# Designing a minibinder against TsaE

The target is the tRNA threonylcarbamoyladenosine biosynthesis protein TsaE from a Myxococcales bacterium.

Target sequence: MDAPPLEATFDVADEAGTIALARRTAAALRPGDLLLLEGDLGAGKTFFVRALARALGVPEDEPVQSPTFALVHHYPDATPPLVHADVYRLPDPGELVYTDLPEALQEGEAIVVVEWGTAFEDAWPTPALVARIALEGDTARRWELRGRPSLVRAMTAVATGEAL

Starting binder: MTFMEPLMQIYQVFRKRLPADRAEARKLFKEFLKLIMKYDLKKMDEETIDKIVEKFKEKLKDLVDDPSIFDDEFYDSLKELLREIVKALNQ

This is the structural model for those sequences.
């Protein structure tokens, strides 16, 4: 049985801080981890996923954009591989059969990140992380986390300035 | 079960029968999903579930060289997991 989830809240001052957060997140992720991201338009979900993709080895010249219309984008060159989904447009959980997510989750090789996944919170297997990102001024963002303690602690350490 | 979990397990049932051929397992899994999506997943009763699995069994004769690798346990697993999908969508 996994340890109970840990909750944490912290602020990240700017985009450089979000990149540092993504690097810490990448270092603490395991193949097969599911991350659910929540936050209003402009909160920085896709920016974080792009930073995470780079930290996992996706080349800088490969675009990382919201997969809203395509539902799912695959980055097989990431280590571990990355699957990025956005379920904002799906009206109900039955629509998940049209995605590649069941296969990706069952194989357990990729990091799976789902933007807006909390809309179907009861549809997912237990995620490694649920994160809400909120605007906290012009450049600052507030992060509210619930998830695997080792992952949450690694992410929270960005706020104290600890080296990786 | 959450809704995603029986879908993941259906995929695993195909992967178990085709352990060396992930691409074929995925292809057959997607063919099964195409078939079930012709039905209202919330309302599948036992007769409908039996019919779906029998249709897929017949379809497998055309999709694979040796359909005998898909034994009765395979088809029973598909029926059970369809029941779990109905349960998950009605909770």

All structures and binding effects described here are computer predictions, not laboratory measurements.

## The binder's N-terminus and first helix

Problem: In the binder's helix 1, Met4 nestles among target Leu96, Leu101, Pro102, Leu105, Trp124 and Pro125, while Tyr11 lies against Glu103, Gln106 and Glu107, hydrogen-bonding to the last. What does Met4→Thr + Tyr11→Glu do?

Solution: The modelled interface deteriorates sharply, leaving no reliable pose. Threonine is probably too short for the hydrophobic pocket, and glutamate brings negative charge to an acidic surface. The starting design remains the current lead.

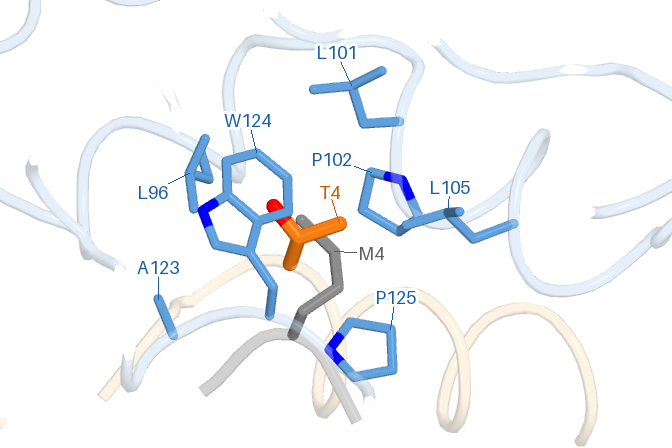
Met4→Thr overlaid on the earlier pose near target Leu96, Leu105 and Trp124, with the old side chain gray, the new one orange and target residues blue. Each close-up shows one of several predicted models, with close polar atoms joined by dashes; a bond that most other predictions lack is treated as absent in the text.

Problem: Binder Thr2 rests on the target's Asp122–Trp124 loop and hydrogen-bonds to its backbone; Phe29, in helix 2, touches target Pro102 and Glu103. How does Thr2→Asp + Phe29→Val fare?

Solution: This candidate's modelled interface deteriorates badly, and its placement is uncertain. Aspartate may be repelled by target Asp122, while valine offers less nonpolar surface than a ring.

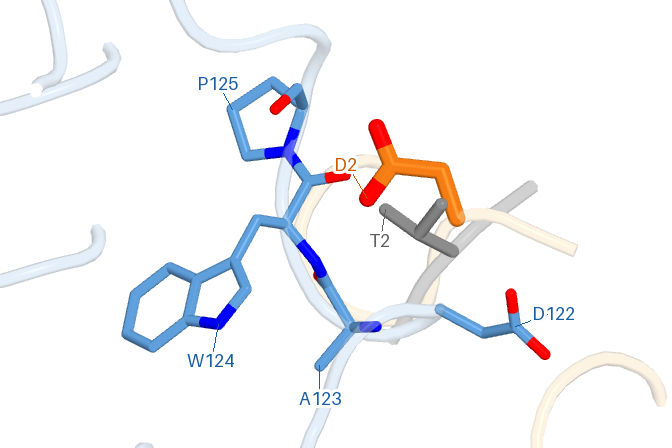
Thr2→Asp beside target Asp122, Ala123 and Trp124.

Problem: Binder Phe3 covers target Pro93, Gly94, Leu96, Val97 and Ala123, and Gln12 hydrogen-bonds to target Gln106. What follows from Phe3→Ile + Gln12→Met?

Solution: The modelled interface deteriorates severely, with no dependable docking. Isoleucine may cover this patch less well than a flat ring, though the mutations are not tested separately.

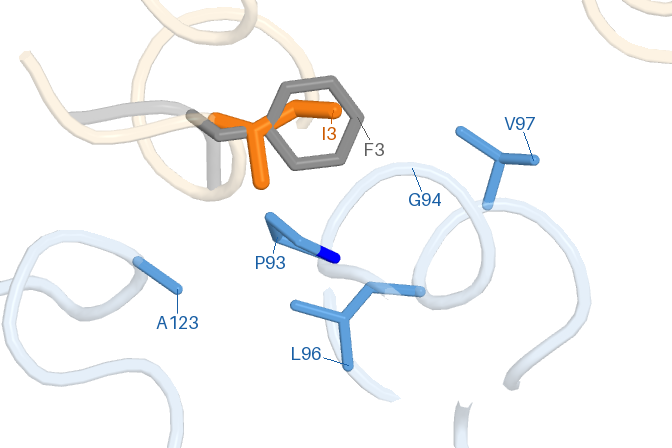
Phe3→Ile with target Pro93, Leu96, Val97 and Ala123.

## Helix 2 and the acidic surface

Problem: In helix 2, binder Arg22 forms salt bridges with target Glu107 and Glu109. Binder Lys30 pairs with target Asp100 and Glu103 and hydrogen-bonds to the Thr99 backbone. What happens with Arg22→Lys + Lys30→Gln?

Solution: The modelled interface deteriorates, although a pose survives. Lys22 still touches Glu107 but forms a salt bridge only with Glu109, and Gln30 merely hydrogen-bonds to Glu103. Binder Met4 trades packing on target Leu105 for Ala123, and binder Phe29 leaves Pro102. Reduced charge pairing is the likely cost.

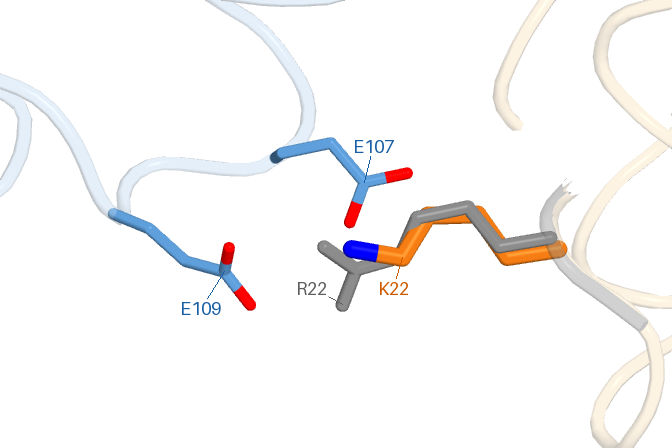
Arg22→Lys near target Glu107 and Glu109.

Problem: Binder Met4 fills the pocket around target Leu96 and Trp124, and Lys30 reaches target Asp100 and Glu103. What comes of Met4→Leu + Lys30→Gly?

Solution: A large deterioration leaves the modelled interface without a trustworthy pose. Branched leucine may fit less well than flexible methionine, while glycine removes the salt bridges and can loosen a helix.

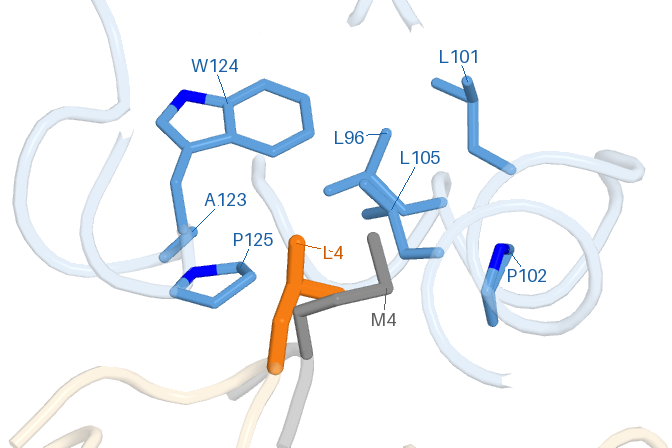
Met4→Leu among target Leu96, Leu101, Leu105 and Trp124.

## Along the face of helix 1

Problem: Binder Glu5 leans on target Pro125, and Met8 spans target Pro102, Leu105, Gln106 and Pro125. What is the effect of Glu5→Asp + Met8→Ala?

Solution: The modelled interface deteriorates greatly, and no convincing complex emerges. Alanine probably leaves a gap, and aspartate is both shorter and less helix-friendly than glutamate.

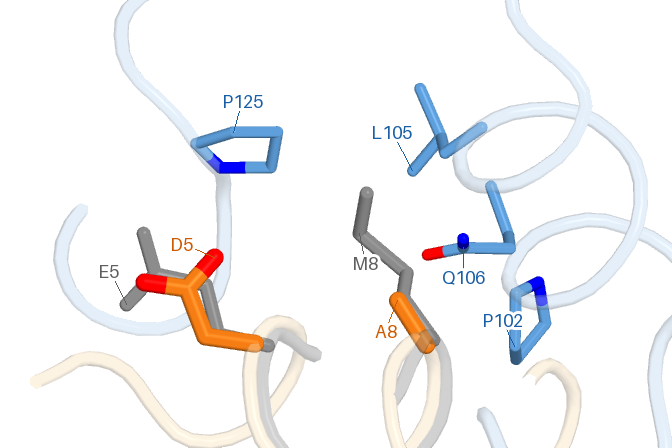
Glu5→Asp + Met8→Ala with target Pro102, Leu105, Gln106 and Pro125.

Problem: Binder Glu5 touches target Pro125, while Arg15 forms a salt bridge with target Glu107. How does Glu5→Asp + Arg15→Met compare with the current lead?

Solution: Here too the modelled interface deteriorates steeply, with no settled pose. Methionine cannot replace the charge pair, but Asp5, shared with the previous candidate, could also be responsible.

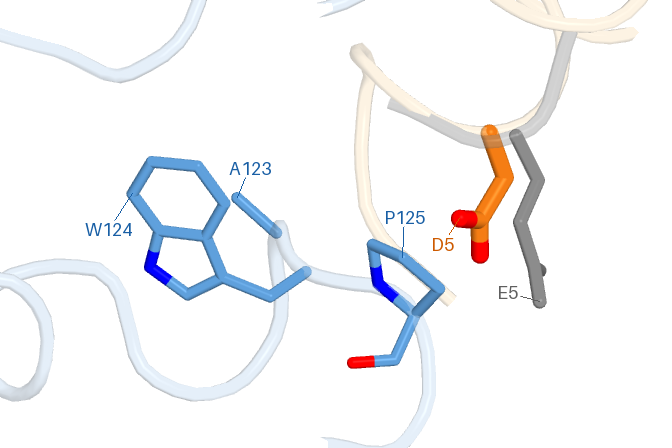
Glu5→Asp overlaid on the earlier pose near target Ala123, Trp124 and Pro125.

Problem: Binder Met4 sits between target Leu96, Leu105 and Trp124, whereas Gln9 only grazes target Gln106. What does Met4→Trp + Gln9→His bring?

Solution: It brings a major deterioration of the modelled interface, and the binder cannot be placed reliably. Tryptophan may be too bulky. Smaller, branched and larger replacements all accompany losses, suggesting a pocket suited to methionine, although each comes with another mutation.

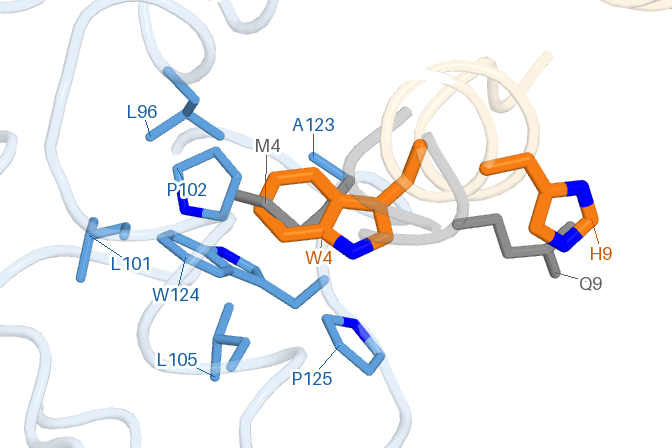
Met4→Trp + Gln9→His, with target Leu96, Leu105, Trp124 and Pro125.

Problem: Binder Leu7 lies against target Val97 and Pro102, and Arg26 pairs with target Asp100 and Glu103. Where does Leu7→Glu + Arg26→Met lead?

Solution: The modelled interface deteriorates drastically, leaving the pose in doubt. One mutation puts a charge against nonpolar residues and the other removes a complementary charge; either could explain it.

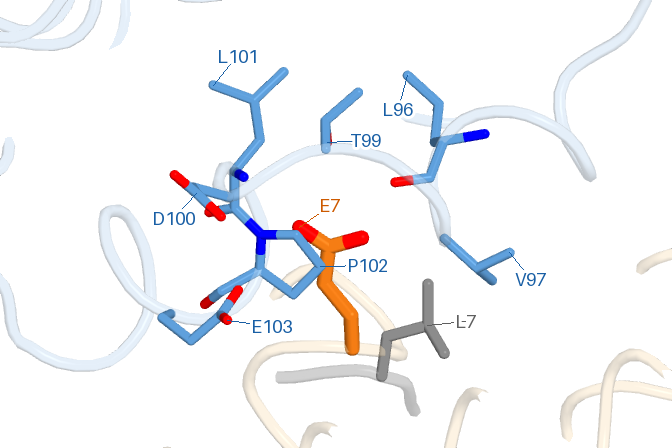
Leu7→Glu overlaid on the earlier pose near target Val97, Asp100, Pro102 and Glu103.

Problem: Binder Leu7 contacts target Val97 and Pro102, while Leu89, in helix 4, just brushes target Pro93 and Gly94. What about Leu7→Glu + Leu89→Arg?

Solution: Again the modelled interface deteriorates heavily, with no credible pose. Binder Arg26 is intact this time, so suspicion falls on burying Glu7, though Arg89 may contribute.

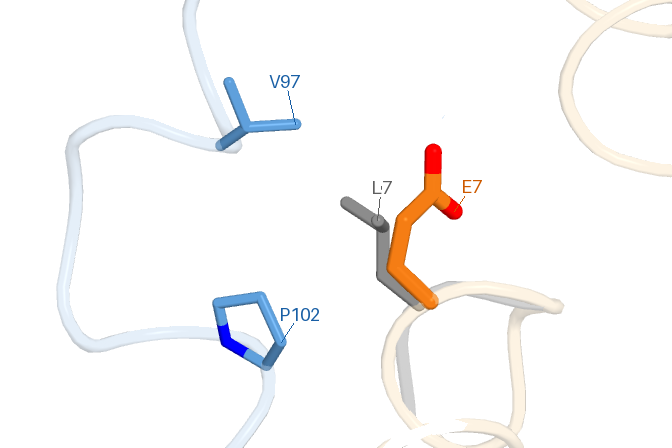
Leu7→Glu overlaid on the earlier pose beside target Val97 and Pro102.

Problem: Binder Phe3 spreads from target Pro93 to Ala123, and Glu5 meets target Pro125. How does the complex respond to Phe3→Val + Glu5→Asp?

Solution: Its modelled interface deteriorates by a wide margin, and docking becomes unreliable. Valine probably covers too little of the patch. Asp5 also keeps appearing in large losses, but never alone.

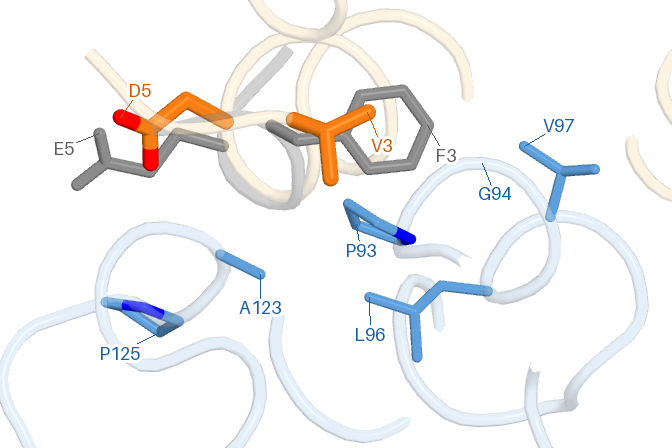
Phe3→Val + Glu5→Asp with target Pro93, Leu96, Val97, Ala123 and Pro125.

## The rim and the surrounding helices

Problem: Binder Lys30 contacts target Asp100, Glu103 and the Thr99 backbone, while Lys42, in a loop, has no steady target partner. What does Lys30→Arg + Lys42→Arg do?

Solution: The modelled interface improves, and this candidate becomes the current lead. Arg30 gives up the Asp100 salt bridge but keeps Glu103 and hydrogen-bonds to the backbones of both Val97 and Thr99. Arg42 gains a salt bridge with target Asp92, while binder Phe29 loses Pro102. Arginine's reach and broad hydrogen-bonding head probably help, at one position or both.

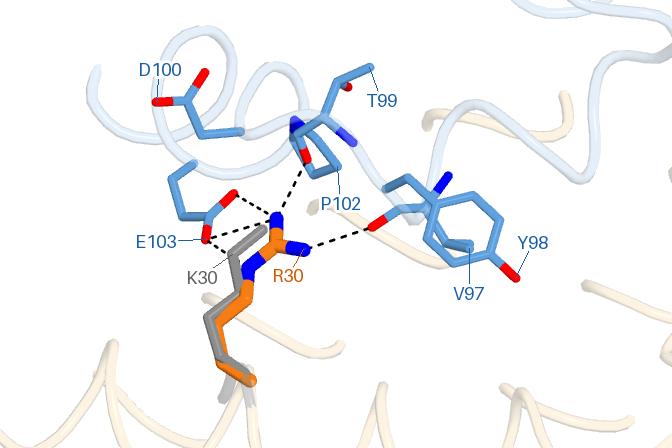
Lys30→Arg near target Val97, Thr99, Asp100 and Glu103.

Problem: Binder Val53, in helix 3, and Tyr75, in helix 4, make no steady contact with the target. What is the result of Val53→Ile + Tyr75→Phe?

Solution: Relative to the current lead, the modelled interface improves, so both mutations join the arginines. Neither new residue engages the target, and binder Arg26 loses its salt bridge to target Asp100. The contacts do not explain the gain; better packing within the binder is one possibility.

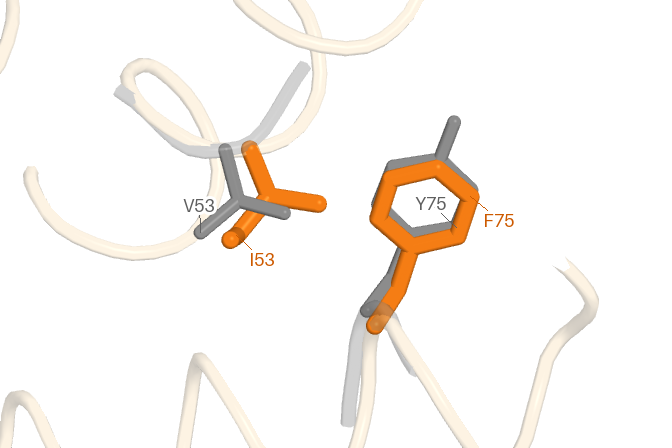
Val53→Ile + Tyr75→Phe, with no target residue near enough to draw.

Problem: Binder Phe3 still covers the patch around target Leu96 and Val97, and Arg22 pairs with target Glu107 and Glu109. How does Phe3→Trp + Arg22→Gln fare?

Solution: The modelled interface deteriorates dramatically, yielding no believable pose, and the current lead stands. The larger ring may crowd a site that seems matched to phenylalanine, and neutral glutamine cannot form Arg22's salt bridges.

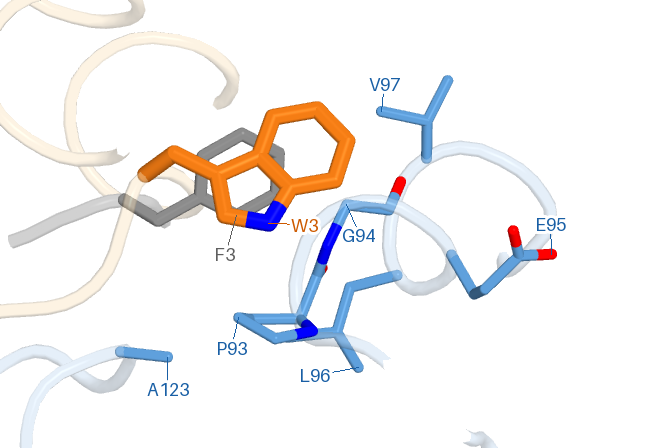
Phe3→Trp overlaid on the earlier pose near target Pro93, Leu96, Val97 and Ala123.

Problem: Binder Gln12 touches and hydrogen-bonds to target Gln106, while Ile36, in helix 2, has no steady target contact. What follows from Gln12→Gly + Ile36→Val?

Solution: The modelled interface improves, making this candidate the current lead. Gly12 only skims Gln106 and Val36 gains no partner, so the contacts offer no explanation. The Gln12 hydrogen bond appears dispensable, which points toward Ile3 in the earlier Phe3→Ile + Gln12→Met result.

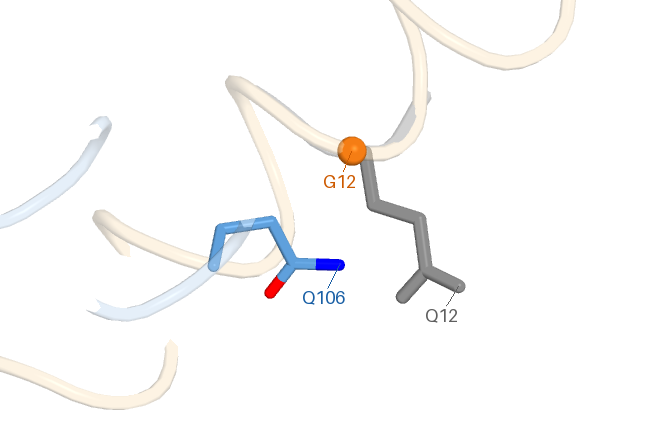
Gln12→Gly beside target Gln106.

## The interface as a whole

The best design carries Gln12→Gly + Lys30→Arg + Ile36→Val + Lys42→Arg + Val53→Ile + Tyr75→Phe. Its modelled interface is greatly improved over the start and is predicted with confidence.

Final binder: MTFMEPLMQIYGVFRKRLPADRAEARKLFREFLKLVMKYDLRKMDEETIDKIIEKFKEKLKDLVDDPSIFDDEFFDSLKELLREIVKALNQ

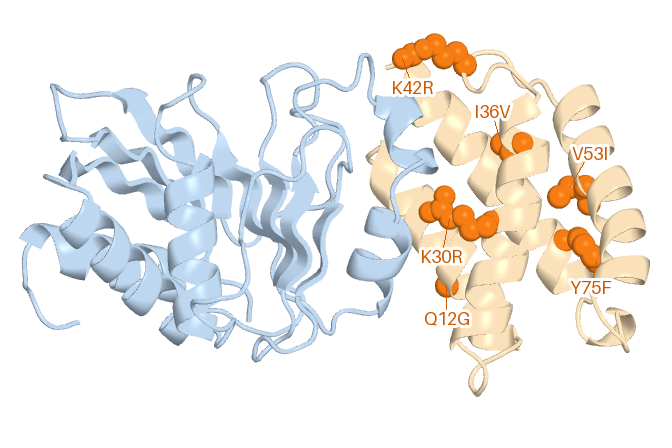
The final complex, with the target pale blue, the binder pale orange and side chains that differ from the start as orange spheres.

The predictions favor a closely fitted hydrophobic centre on the binder: phenylalanine at position 3, methionine at 4 and 8, and leucine at 7. These cover the target's nonpolar helical surface from Pro93 to Leu105 and the Ala123–Pro125 loop. Binder Thr2 and Glu5 meet that loop, Tyr11 hydrogen-bonds to target Glu107, and Phe29 and Met37 add packing on target Glu103 and Val97–Tyr98, respectively.

Around this centre, the predictions favor long, positively charged side chains. Binder Arg15 and Arg22 pair with target Glu107, Arg22 also with Glu109, Arg26 and Arg30 with Glu103, and Arg42 with Asp92. Position 12 can do without a side chain, and conservative changes away from the target are worth exploring.

They disfavor reshaping binder positions 3, 4 and 8, placing acids at 2, 7 or 11, shortening Glu5, and neutralizing the basic rim. Because every candidate carries paired mutations, these preferences are inferences from the overall pattern.